User: The target is shikimate kinase from Chloroflexota.

Target sequence: MMTERNIILTGFMGTGKSTIGQLVADRLGREFVDMDTLIEQREGRSIPQIFAESGEPYFRRLEASLCRELSAPRGLVIATGGGALVPEANLRAMEAGGLVICLDCQPAELWRRIGQSDNRPMLAEQDEGRFARLSNLLKQRGPAYARIPHHLDVTHLTPAQAAEQICVMVQKQEMG

Starting binder: MSEEFKKEMRKYVKFLSDYYGVDYEDLMEEYKKNLKKIAKNGKEPTKKEVIELKMAVFQKVLDDEDKLSQ

Predicted complex (target, then binder):
């Protein structure tokens, strides 16, 4: 009760988990942790190297182990890796340590964000297929994200605005 | 190029696509581009070359992961 709960940000690629998480941490005077970065630091290898050398099951064990470690309240702001909270056990561990907030973003806006960072020109025919596949990936992720009771739609928010709203959500949970 | 190698690479790309939410066909394109650099003489990639290939494909994921739209 007296130890501050963690604030855990999860969500699909392009929602801004790490940037928003750092801003939340700065506003609250808390430590920020990016799970993928911490895995790399502890392994002494980049995530691509971990996958290439040790494979997916090994990476999933590191991910699950880290979720269990972070199940204790430590007052951290945590940005999760992409699919880190899809396994229900990982989600429940993180919930034991704090408030899990899923960042949502509408498919069209995610498409715009991902396309803008791609240096390749968009072709209309290829774009239709890519958008449909992105929409399907989001739909497939839906059941896992539905397990999370707290969501913030970041479609029309800057990172600073999202961070402010998260701080309000945290204050409400602490008051109530 | 062995069927076992191709199957392993498709599984790897599929996992990256599902886990990180990156378009499967975009990752497959990146894989094929980088494979052409290795397979110039038709030889099966060495263990080191496979690691380098997987790292190159994952770089596309990292590039997309760093996106924050403003």

All structures and outcomes here come from computation, not from experiment.

What does Lys54Met do in the binder's third helix?

Advisor: It brings a large predicted loss. Lys54 rests against target Ala52, and with methionine the binder cannot be placed reliably. That contact alone does not explain the result, though the lysine's positive charge may matter.

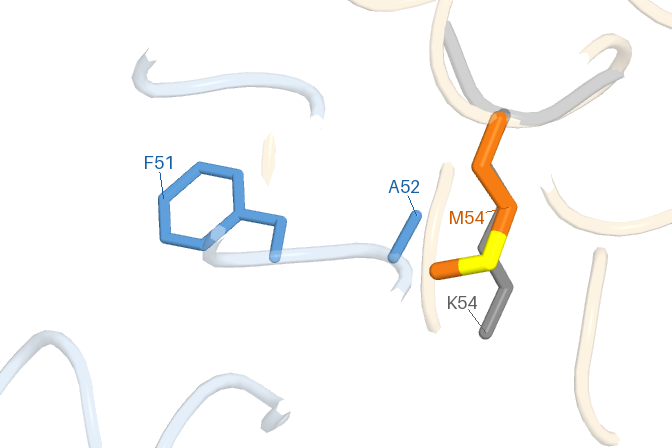
Lys54Met overlaid on the template's pose near target Phe51 and Ala52, with the old side chain gray, the new one orange and target residues blue. Throughout, dashed lines are the polar contacts of just the one model drawn; only those that persist from model to model count as bonds in the text.

User: What about Ser17Ala/Tyr19Arg in the first helix?

Advisor: The prediction is essentially unchanged. Ser17 only grazes target Leu137, and alanine makes no lasting contact. Tyr19 lies against target Phe59, Glu63 and the Gly82 to Ala84 loop, with hydrogen bonds to Glu63, Gly83 and Arg141. Arg19 instead forms a salt bridge with target Asp36 and touches Ile47. The binder shifts, bringing its Tyr12 and Leu16 to target Pro48, so new contacts seem to offset those lost. The template stays.

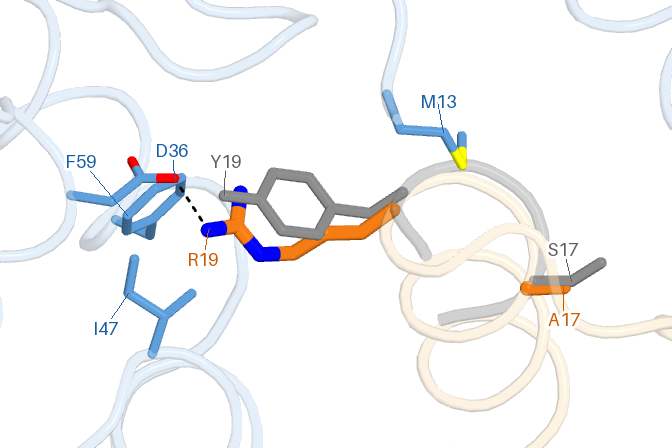
Ser17Ala/Tyr19Arg, with the old binder overlaid on the new pose, near target Met13, Asp36, Ile47 and Phe59.

User: And Tyr19Trp/Tyr20Gln, in the same helix?

Advisor: This candidate is a large predicted loss, with no dependable placement. Tryptophan is bulkier than Tyr19 and lacks its hydroxyl, while glutamine removes the ring that Tyr20 sets against target Phe51 and Gly82. Either substitution could be responsible.

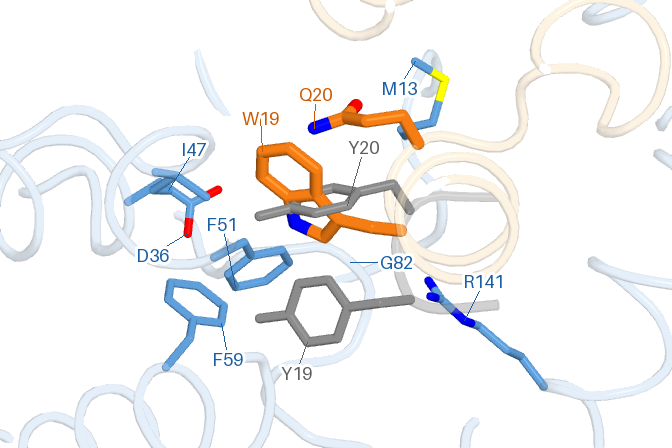
Tyr19Trp/Tyr20Gln with target Met13, Asp36, Ile47, Phe51, Phe59, Gly82 and Arg141.

User: How does Met55Leu fare in the third helix?

Advisor: It gives a large predicted gain and becomes the template. Met55 contacts target Pro48 and Gln49, and leucine keeps both while adding Ala52. A branched, less flexible hydrophobic side chain probably fits this patch of helix more snugly. Elsewhere, binder Tyr20 replaces Val22 against target Met13, and binder Tyr12 leaves target Phe51.

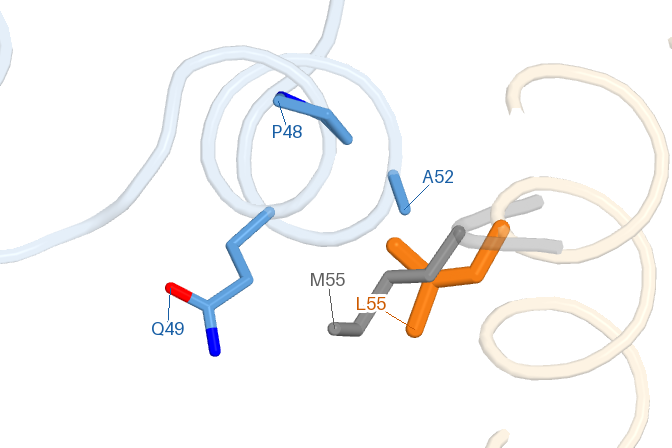
Met55Leu beside target Pro48, Gln49 and Ala52.

User: What happens with Leu68Ile, near the end of that helix?

Advisor: A large loss is predicted. In the template, Leu68 nestles among target Met13, Gly14, Leu110, Arg113 and Ile114. Isoleucine keeps these neighbors except Leu110. It is similarly hydrophobic but branches closer to the backbone, which may suit both the site and the helix less well.

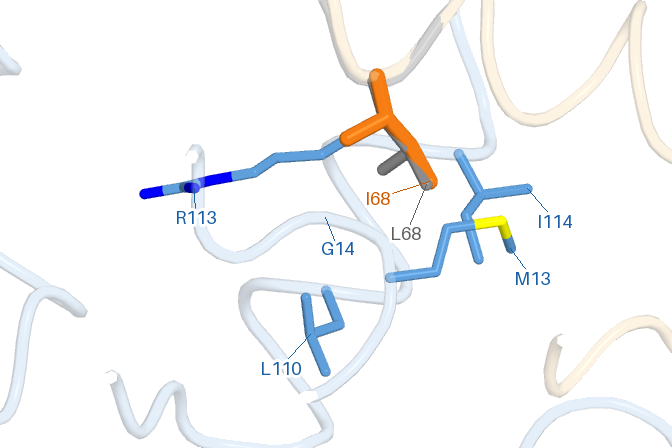
Leu68Ile among target Met13, Gly14, Leu110, Arg113 and Ile114.

User: What does Lys54Asp do?

Advisor: The outcome is a large predicted loss. Where lysine meets target Ala52, aspartate leaves the complex without a trustworthy arrangement. Since methionine is long and neutral and also fares badly, length alone seems insufficient. The positive charge may complement nearby target Glu53, although no salt bridge is modelled.

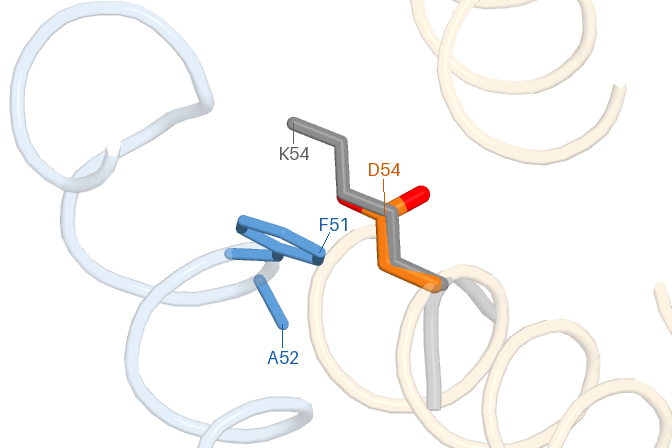
Lys54Asp overlaid on the template's pose near target Phe51 and Ala52.

User: How about Lys60Ile, also in the third helix?

Advisor: That is a predicted gain, and the template takes it on. Lys60 puts a positive charge close to target Arg130. Isoleucine makes no persistent target contact in this candidate, so the benefit probably comes from removing repulsion.

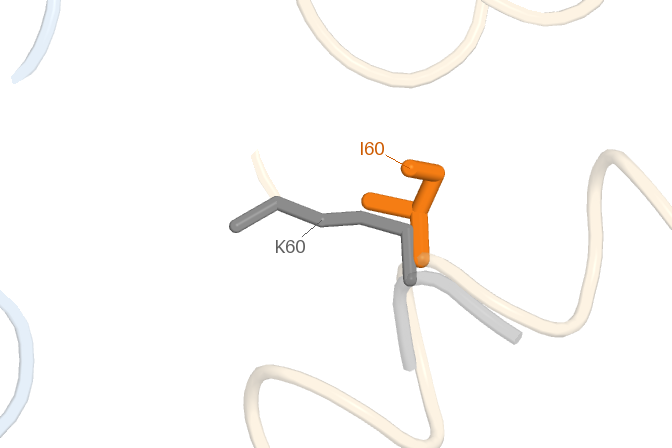
Lys60Ile, with no target residue close enough to be drawn.

User: What comes of Phe15Arg in the first helix?

Advisor: It results in a large predicted loss. Phe15 lies against target Phe51, Glu56 and Arg60. Arginine forms a salt bridge with Glu56 and touches Pro57, but gives up Phe51 and Arg60. The charge pair apparently cannot replace the aromatic packing, even with binder Tyr12 returning to target Phe51.

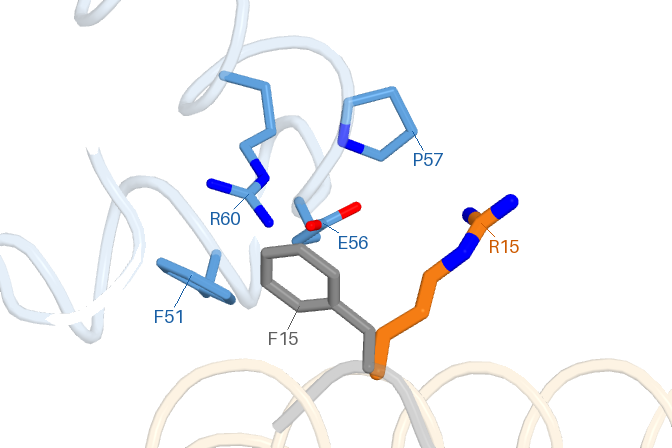
Phe15Arg with target Phe51, Glu56, Pro57 and Arg60.

User: And Asp64Val/Lys67Ala, late in the third helix?

Advisor: Together they yield a predicted gain, and both enter the template. Asp64 only brushes target Met13 and Ile114, whereas valine settles against them and Leu123, a nonpolar cluster that should prefer it to a charge. Lys67 contacts target Ile114 and Ser117 and forms a salt bridge with Asp118; alanine loses the bridge and just skims the surface. Binder Asp63 also gains a salt bridge to target Arg120, and binder Leu68 regains contact with target Leu110. Neither substitution appears alone, so the credit cannot be divided.

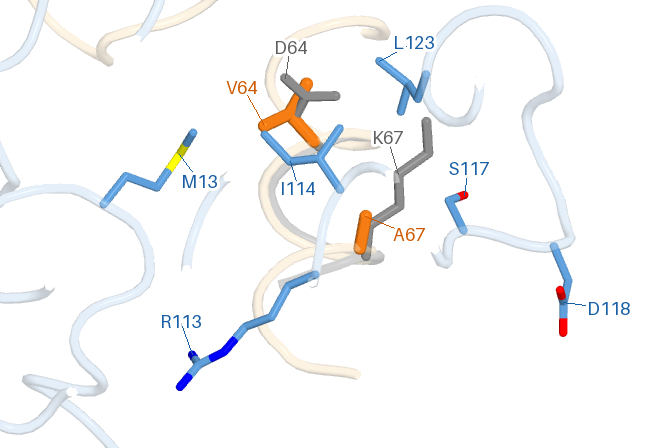
Asp64Val/Lys67Ala near target Met13, Arg113, Ile114, Ser117, Asp118 and Leu123.

User: What about Tyr20His/Asp26Trp, in the first and second helices?

Advisor: The pair produces a large predicted loss. Tyr20 contacts target Met13 and Phe51, while histidine shows only a backbone hydrogen bond to target Arg141. Asp26 touches target Met122 and forms a salt bridge with Arg130; tryptophan lies against Arg130 and Leu137 without that charge pairing. Binder Asp23 also loses its bridge to target Arg133. The lost packing, the lost salt bridges or both could account for the result.

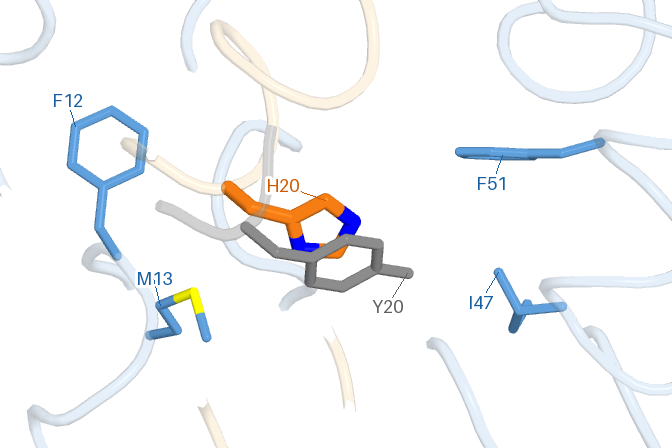
Tyr20His with target Phe12, Met13, Ile47 and Phe51.

User: What does Tyr20Ser do on its own?

Advisor: It causes a large predicted loss. Serine is too small to span target Met13 and Phe51 as tyrosine does, and only grazes target Phe12 and Met13. Binder Tyr19 picks up Phe51 but loses its hydrogen bond to target Glu63 and its packing against Gly83. This suggests that a large ring at position 20 also holds its neighbor in place, consistent with the candidates carrying glutamine or histidine there.

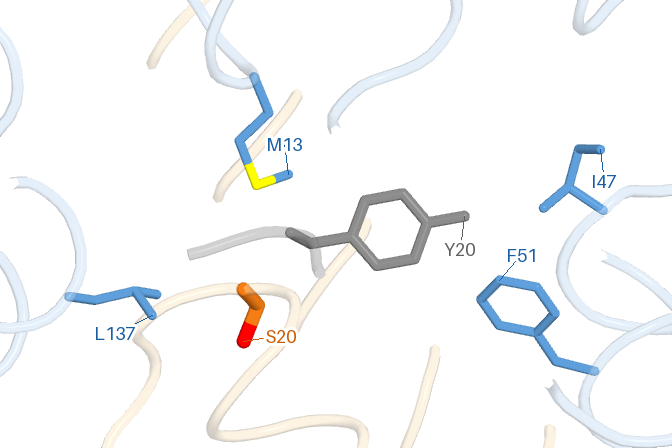
Tyr20Ser with target Met13, Ile47, Phe51 and Leu137.

User: How does Met28Glu/Ala39Ser turn out in the second helix?

Advisor: The predicted outcome is about level with the template, which is kept. Neither position has a sustained target contact before or after, which probably explains why more polar side chains are tolerated.

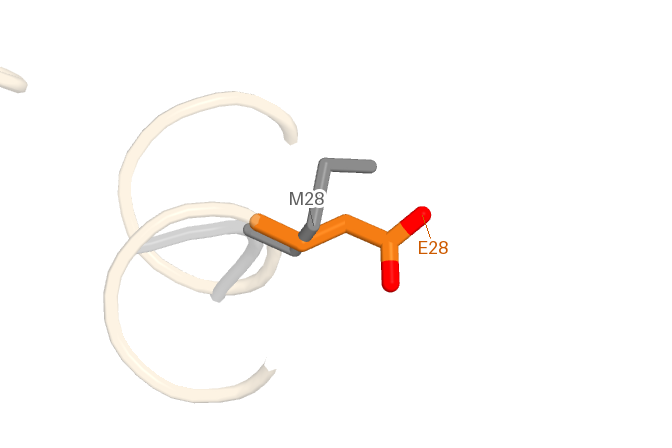
Met28Glu, with no target residue close enough to be drawn.

User: And Glu65Gln in the third helix?

Advisor: No real change is predicted, so Glu65 stays. Both side chains lean against target Met13, suggesting that this contact depends on their similar shape more than on charge. Binder Leu62 gains a contact with target Pro48, to no evident benefit.

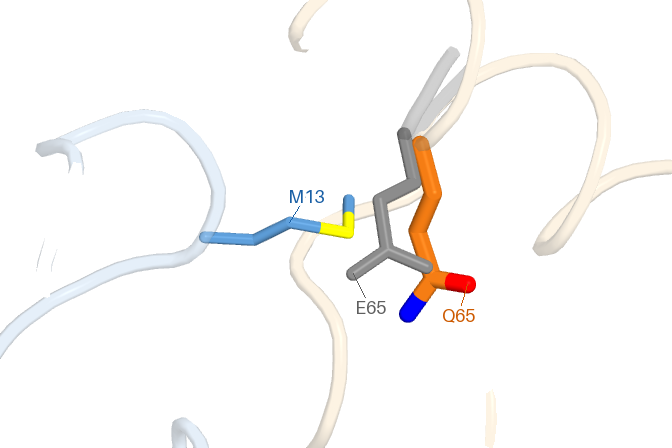
Glu65Gln beside target Met13.

User: What is the effect of Asp18Ala in the first helix?

Advisor: It is neutral in the prediction and is not carried forward. Asp18 hydrogen-bonds to target Arg141 through its backbone, which alanine does too, so the acidic side chain seems dispensable. Binder Phe15 loses touch with target Arg60 at no apparent cost.

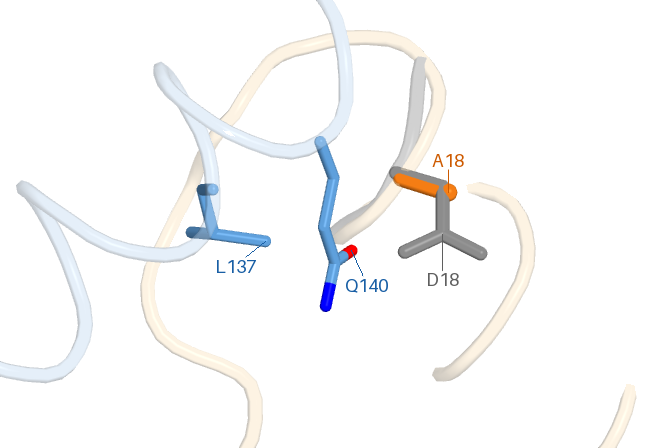
Asp18Ala near target Leu137 and Gln140.

User: What about Val61Trp in the third helix?

Advisor: The prediction is a large loss. Val61 only lightly touches target Met13, and with tryptophan no reliable complex emerges. There may be too little room for so large a ring, but that remains a guess.

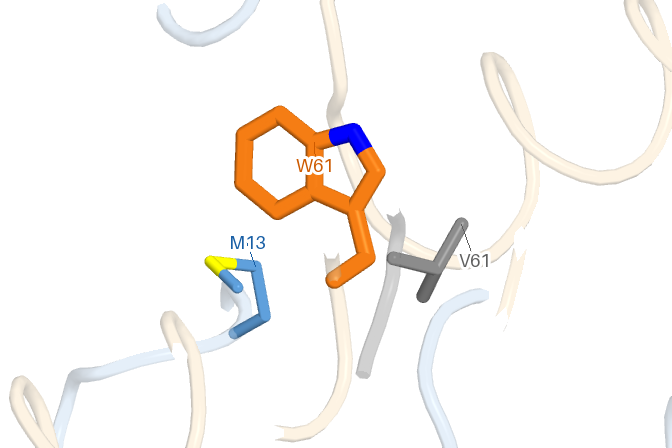
Val61Trp near target Met13.

User: Which design is best overall?

Advisor: The template carrying Met55Leu/Lys60Ile/Asp64Val/Lys67Ala. It shows a large predicted gain over the start, and its interface is modelled with confidence.

Final binder: MSEEFKKEMRKYVKFLSDYYGVDYEDLMEEYKKNLKKIAKNGKEPTKKEVIELKLAVFQIVLDVEDALSQ

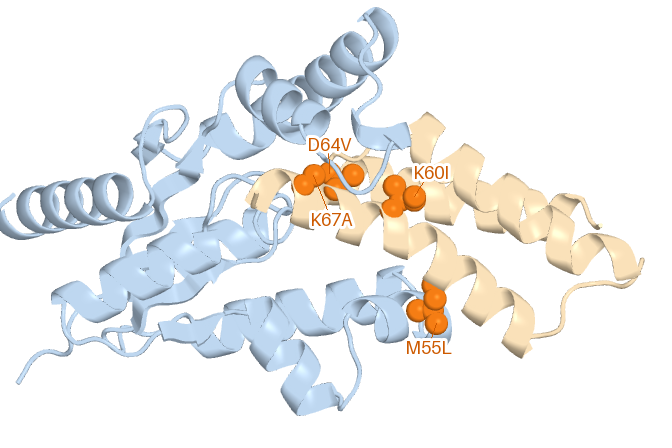
The whole final complex, with the target pale blue, the binder pale orange and side chains that differ from the start as orange spheres.

User: What does this target want from a binder?

Advisor: The predictions favor well-fitted nonpolar side chains at two target patches. Around target Pro48, Phe51 and Ala52, they favor binder Leu55 and the rings of Phe15 and Tyr20, alongside Ile51 and Phe58, which were not varied. Around target Met13, Leu110, Ile114 and Leu123, they favor binder Leu68 and, as a pair, Val64 with Ala67.

The target's arginines appear to suit acidic or neutral neighbors. Binder Asp23, Asp26 and Asp63 form salt bridges among target Arg120, Arg130 and Arg133, and uncharged Ile60, which touches Arg120 in the final model, is preferred to lysine. Binder Tyr19 hydrogen-bonds to target Glu63, though a candidate with arginine there holds level in a shifted pose. Binder positions 18, 28, 39 and 65 tolerate the substitutions tried.

The predictions favor keeping binder Lys54, for reasons the contacts leave unclear, and avoiding arginine at position 15, small or more polar side chains at 20, a bulky ring at 61 and isoleucine at 68.